Target, a response regulator transcription factor from Microbacteriaceae: MANDDPAADAVIGAVRGARQVPPESDPTGPVSVVIVDDHDLFREGVAAILRHDPRMAVVGQGSSSPDAVSLTAALDPDVLLLDVELPGGSARATVARIHRSSPRTRIVILTMHRDTLLKDELLAAGAFAYLTKATPTAGLVQTMLFAGAVARGVRAVPEASARPARQRASILSPREQEVLHLLAQARSNRDIADAMSIAEGTVKRHTSSIYAKLGARSRMEAVRKAFLLGIFARDDL

Starting nanobody, numbered sequentially along the chain: QVQLVESGGALVQPGGSLRLSCAASGFTSDFLALRWYRQAPGKEREWVAGMDSKFGFTSYEDSVKGRFTISRDDARNTVYLQMNSLKPEDTAVYYCNVYDEEDYWGQGTQVTVSS

The predicted pose of the binder on its target:
Amino acid sequence: MANDDPAADAVIGAVRGARQVPPESDPTGPVSVVIVDDHDLFREGVAAILRHDPRMAVVGQGSSSPDAVSLTAALDPDVLLLDVELPGGSARATVARIHRSSPRTRIVILTMHRDTLLKDELLAAGAFAYLTKATPTAGLVQTMLFAGAVARGVRAVPEASARPARQRASILSPREQEVLHLLAQARSNRDIADAMSIAEGTVKRHTSSIYAKLGARSRMEAVRKAFLLGIFARDDL
Amino acid sequence: QVQLVESGGALVQPGGSLRLSCAASGFTSDFLALRWYRQAPGKEREWVAGMDSKFGFTSYEDSVKGRFTISRDDARNTVYLQMNSLKPEDTAVYYCNVYDEEDYWGQGTQVTVSS
């Protein structure tokens, strides 16, 4: 059985679709955020949470799929926080449309549903991350900040003008990098052990070491940090 | 036929102010976004400011935030860009843009900030 960790699944999707952003390219202004959700009380609650963090600025709010399209086109936010159950269009079509029209904007899904097929479809369509509304506030805030750093790195360091970002692969041993690669593919510890021809207990030791070295408390956080630190290239997945 | 006509571009000294106008005609009155872009010599066209049509939220590129203000007059179907504390790096052709499933562009108005 795959490790039942919805938070890991969300990070895996984000990691597969993102190019890493070096920490030293941090812009001076707050991450601009648009929130679109048709549940008014929840949307206002999330907006309040984000506004308390000086690293973020809520620049727009909406309640429908057409709102999501028009607000991102108008406001060019770093991050769109998007619910999947919106009137006026399918979530897949909305994500794909925004990804084409506002390719810099990172789309973070925040939804009540644990639908694995829908998650895979939205990530494939261009969503940066998929979170459930049960996600703790700290996890939401961290994901939004990571998404914003990626959006700003694309503006701050053009791909054509730079060598690949300095990799942080030297933090992890070759074995740890191999384990991390397989973790990012949502493989169980047993599957990883089989793929590497090692004991499952050895995989657990590697994952513990990876978490410690990256300052991560979960598989999801480790994979996300690895991409943000330049340990992964997109093609490694 | 959709038409956007910018006006108000001029030569100004650093620290000066200008207000650009964009008169829109030929629309069915339902468009999604109002935007200003600029293109400096030798550079690609870049987004400067935007306003959504439904709610009136605004957002700005970091280098102009606090200095530029987008606004509109619905009765005149006109979009404005108030530019304060102008700097030589603001020198560019400024374009009004309306987004309604497609992009509609004006012909541009020249702003020159001369030291």
């Amino acid at each position: 059985m795959a490790n039942d960790d919805p938070a890991a699944d969300a990070v895996i999707g984000a990691v597969r679709g993102a190019r890493q952003v070096p920490p030293e390219s941090d812009p001076t202004g707050p991450v601009s955020v648009v929130i679109v959700d048709d549940h008014d009380l929840f949307r206002e609650g999330v907006a309040a949470i984000l506004r308390h963090d000086p690293r973020m600025a809520v620049v727009g709010q909406g309640s429908s799929s057409p709102d999501a399209v028009s607000l991102t086109a108008a406001l060019d936010p770093d991050v769109l926080l998007l619910d999947v159950e919106l009137p006026g269009g399918s979530a897949r079509a909305t994500v794909a449309r925004i990804h084409r029209s506002s390719p810099r904007t990172r789309i973070v899904i925040l939804t009540m549903h644990r639908d694995t097929l829908l998650k895979d479809e939205l990530l494939a369509a261009g969503a940066f991350a998929y979170l459930t509304k049960a996600t703790p506030t700290a996890g939401l805030v961290q994901t939004m900040l990571f998404a914003g750093a990626v959006a700003r790195g694309v503006r701050a360091v053009p791909e054509a003008s730079a060598r690949p970002a300095r990799q942080r692969a030297s933090i992890l041993s070759p074995r740890e990098q191999e384990v991390l690669h397989l973790l990012a593919q949502a493989r169980s510890n047993r599957d990883i052990a089989d793929a590497m021809s090692i004991a499952e207990g050895t995989v657990k030791r590697h994952t513990s070491s990876i978490y410690a070295k990256l300052g991560a408390r979960s598989r999801m956080e480790a994979v996300r940090k690895a991409f943000l630190l330049g340990i992964f290239a997109r093609d490694d997945l | 036929q959709v038409q956007l006509v910018e006006s108000g571009g001029a030569l100004v000294q650093p620290g000066g102010s200008l207000r650009l106008s964009c008169a829109a005609s030929g629309f069915t009155s339902d468009f999604l976004a109002l935007r200003w872009y600029r293109q400096a010599p030798g550079k690609e066209r870049e987004w400067v400011a935007g306003m959504d049509s439904k709610f009136g939220f605004t957002s700005y590129e970091d280098s102009v935030k606090g200095r530029f203000t987008i606004s509109r007059d619905d009765a005149r179907n006109t979009v404005y860009l108030q530019m304060n504390s102008l700097k030589p790096e603001d020198t560019a052709v400024y374009y009004c843009n309306v987004y309604d499933e497609e992009d509609y562009w004006g012909q541009g108005t020249q702003v020159t900030v001369s030291s």

The site centered on the target's helical stretch from P66 to L75, flanked by strand residues G60 and Q61, loop residues V59 and D76, and R97 on another helix. All structures and binding effects here came from computation, not measurement.

## Step 1: L32V and S59T

In the nanobody's CDR1, L32 rested against target S70, while S59 in CDR2 touched target L75 and hydrogen-bonded to its backbone. The double mutant ranked worse. V32 only grazed S70. T59 kept its predecessor's contacts and reached target V59, but framework W47 lost L75. Either mutation could have been responsible.

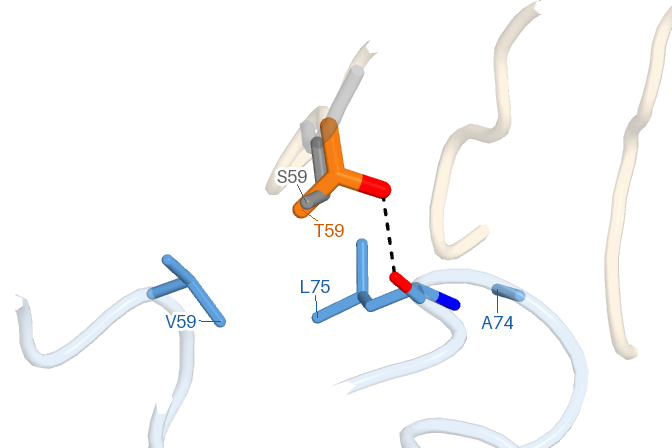
S59T beside target V59, A74 and L75, with the old side chain gray, the new one orange and the target blue. Here and below, any dashes link polar atoms that lie close in one sampled model; the description keeps to bonds found in a majority of the models.

## Step 2: A33R

A33 in CDR1 sat against target A73 and A74. With arginine there, predicted affinity was far lower, and no reliable binding mode emerged. A methyl group facing two helical alanines probably left no room for a long, charged side chain.

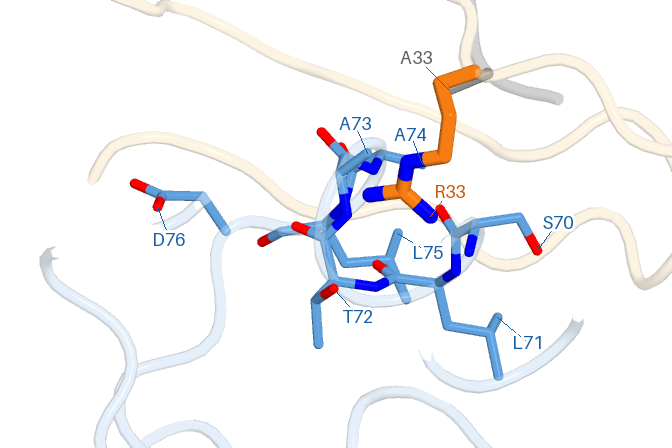
A33R against the target stretch from S70 to D76.

## Step 3: F57I

The ring of CDR2 residue F57 lay across target G60, Q61 and L75. The calculation strongly disfavored isoleucine and could not place the nanobody with confidence. Glycine leaves backbone exposed, which a flat ring likely covered better than a short, branched side chain.

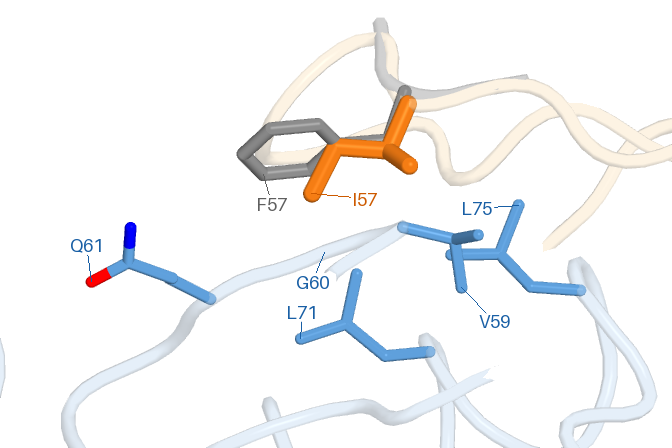
F57I near target G60, Q61 and L75.

## Step 4: G50F

G50 in CDR2 made only glancing contact with target A74 and L75. The phenylalanine variant ranked far worse and had no dependable pose. The apparent gap was presumably too small for a ring.

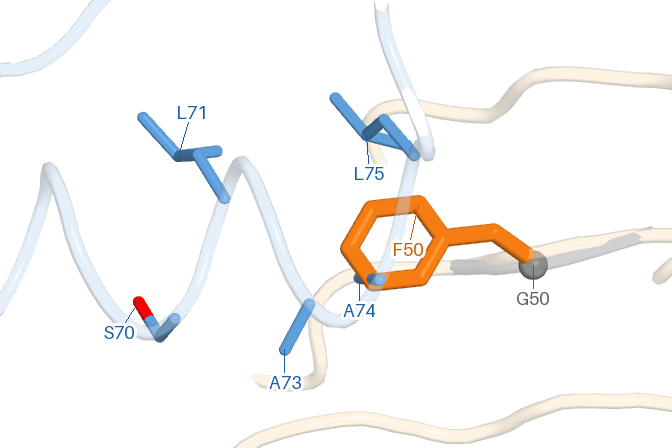
G50F facing target A73, A74 and L75.

## Step 5: A33D and F55L

These mutations replaced the binder's A33, against target A73 and A74, and CDR2 residue F55, against target G62, D67 and L71. Predicted affinity fell sharply, and the docking became uncertain. Burying a carboxylate against alanines could have been costly, as could losing the ring, but the two effects were not separated.

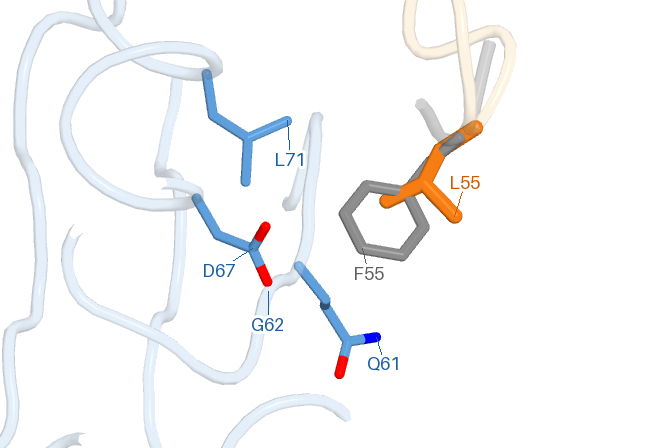
F55L near target G62, D67 and L71.

## Step 6: S59T

The binder's S59, which touched target L75 and bonded to its backbone, now became threonine on its own. This variant was predicted to bind more weakly. As in step 1, T59 kept the bond and added target V59, while W47 lost L75. Binder L32 also left target S70, and binder F31 met target P66. The extra methyl may have nudged the interface out of its fit.

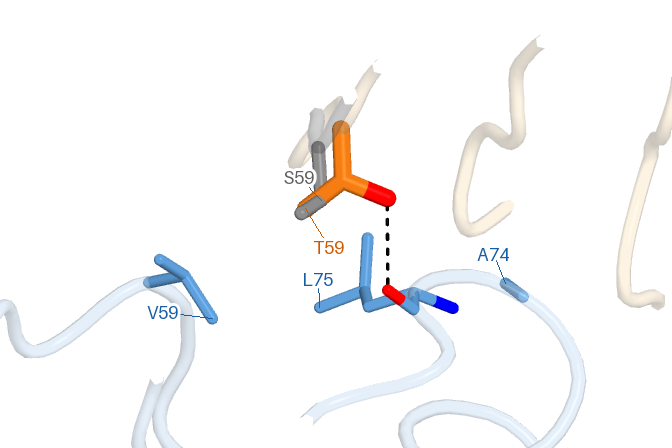
S59T alongside target V59, A74 and L75.

## Step 7: L32F and F57Y

Binder L32 had contacted target S70, and binder F57 had covered target G60, Q61 and L75. The calculation favored the pair, which replaced the starting design as the incumbent. F32 scarcely reached S70, whereas Y57 kept the old ring's partners and added L71. Binder F31 also touched target P66. Tyrosine plausibly extended the flat contact, though this step alone could not divide the credit.

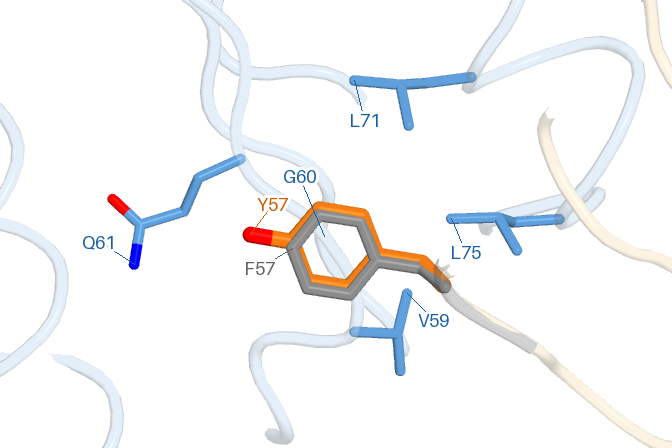
F57Y among target G60, Q61, L71 and L75.

## Step 8: Y99W

Y99 in CDR3 leaned on target A73 and S101. Tryptophan increased predicted affinity and was carried forward. W99 retained both contacts and added target V69, and the nanobody shifted on the site. The larger indole probably covered more of the helix's hydrophobic surface.

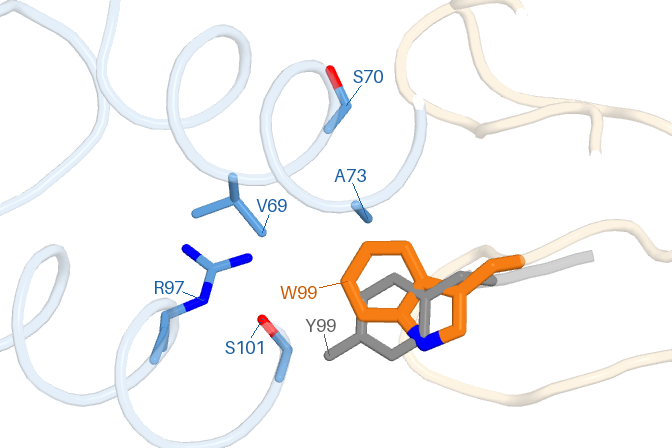
Y99W beside target V69, A73 and S101.

## Step 9: F31Q

In the incumbent, CDR1 residue F31 had no consistent partner on the target. The glutamine variant was predicted to bind more tightly and became the new incumbent. Q31 hydrogen-bonded to target D67 and lay against S70. An amide apparently suited this polar end of the helix better than a nonpolar ring.

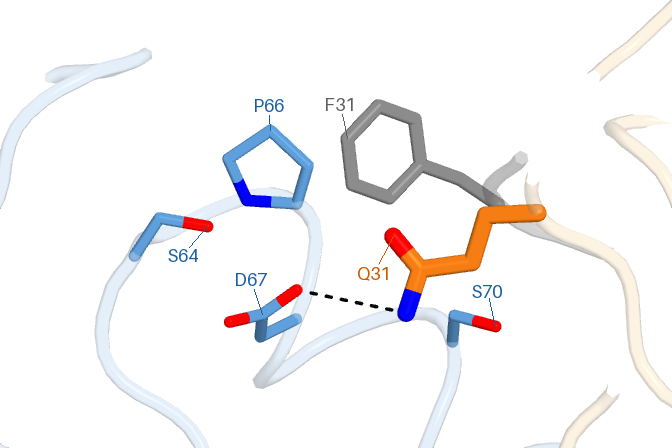
F31Q near target P66, D67 and S70.

## Step 10: A33L and K54V

Binder A33 faced target A73 and A74, and K54 in CDR2 formed a salt bridge with target D67. Replacing both ranked far worse, leaving no trustworthy model of the complex. Leucine may have crowded the helix, and valine could not pair with an acid; either might explain the result.

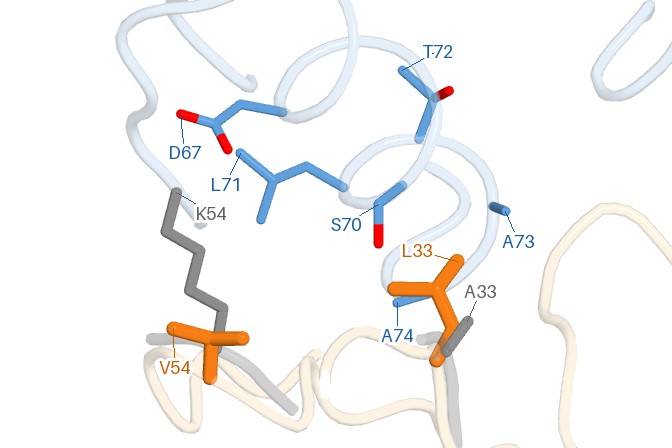
A33L and K54V with target D67, A73 and A74.

## Step 11: F32L

The binder's F32, which only brushed target S70, was returned to leucine. Predicted affinity was essentially unchanged, and the incumbent kept F32. L32 made equally little contact. This suggested that F57Y had supplied the gain in step 7, although the background had changed since then.

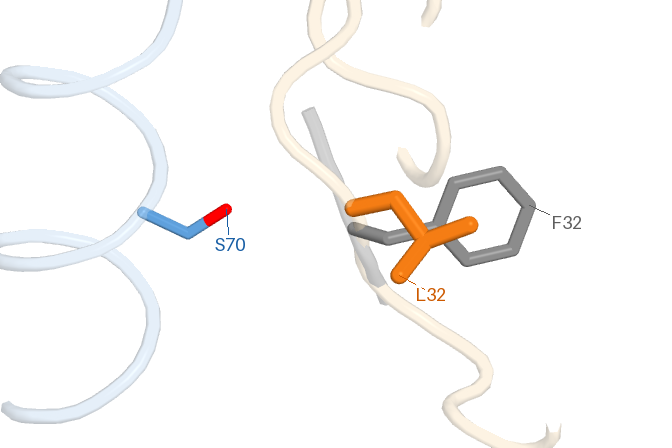
F32L next to target S70.

## Step 12: F55P

By now the binder's F55 rested on target D67 alone. Proline was heavily disfavored by the calculation. P55 found no lasting contact, the K54 salt bridge to D67 disappeared, and binder Q31 lost target S70 while gaining P66. Besides removing the aromatic ring, proline may have distorted the CDR2 turn that positioned the lysine.

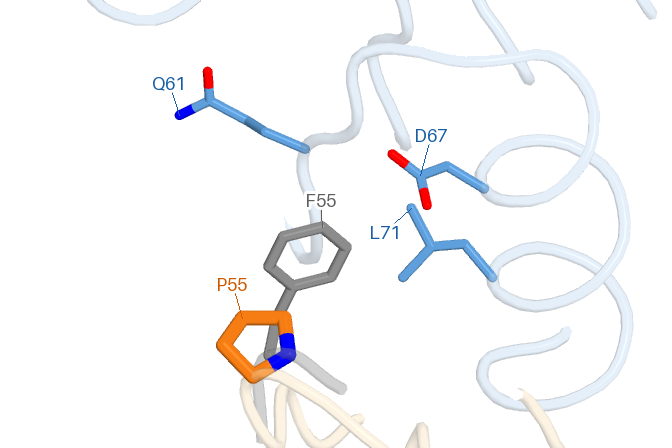
F55P near target Q61, D67 and L71.

## Step 13: Y57L

Binder Y57 spanned target G60, Q61 and L75. With leucine, predicted affinity decreased steeply. L57 held only L75, and new packing between binder R35 and target A73 did not compensate. Together with F57I, this implied that hydrophobicity was not enough and that the strand called for a ring.

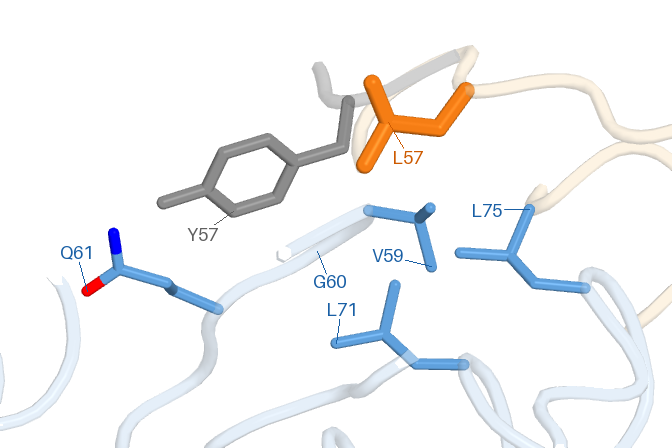
Y57L opposite target G60, Q61 and L75.

## Step 14: D52G

D52 in CDR2 hydrogen-bonded to target S70 and touched L71. The glycine variant was predicted to bind much more weakly, and its placement was unreliable. Glycine could make neither side-chain contact and may also have loosened the loop.

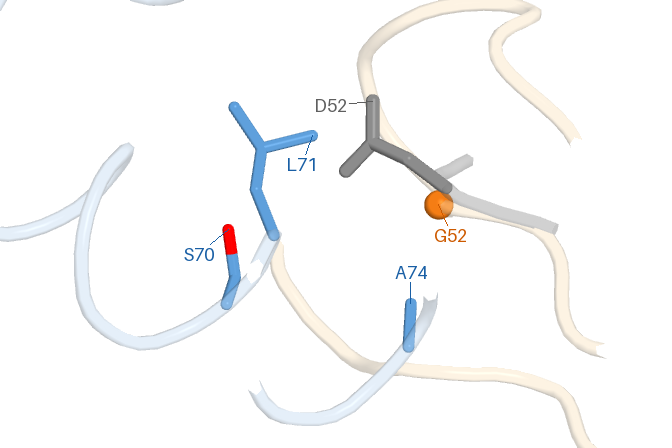
D52G beside target S70, L71 and A74.

## What the target wants

The best design was the incumbent from step 9, carrying F31Q, L32F, F57Y and Y99W. It ranked far better than the start, with a confidently modelled interface.

Final sequence: QVQLVESGGALVQPGGSLRLSCAASGFTSDQFALRWYRQAPGKEREWVAGMDSKFGYTSYEDSVKGRFTISRDDARNTVYLQMNSLKPEDTAVYYCNVWDEEDYWGQGTQVTVSS

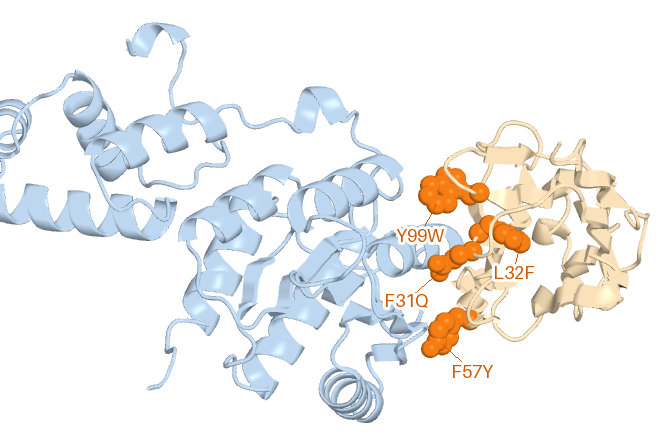
The final complex, with the target pale blue, the nanobody pale orange and the mutated side chains as orange spheres.

The predictions favored a binder with small residues facing the middle of the helix and aromatic rings on either side. A33 and G50 sat near target A74, Y57 covered target G60, Q61 and L75, and W99 covered target V69 and A73. At the helix's polar end, they favored Q31 bonding to target D67 and D52 bonding to target S70, with F55 and the K54 salt bridge kept at D67. Position 32 accepted leucine or phenylalanine.

Other binder contacts were never mutated, so their importance remained untested: R35 to the target's A73 backbone, W47 on L75 and D76, D62 to T28, and E101 to R97.

The calculations argued against bulk at binder positions 33 and 50, aliphatic residues at 57, proline at 55, glycine at 52 and even one extra methyl on S59.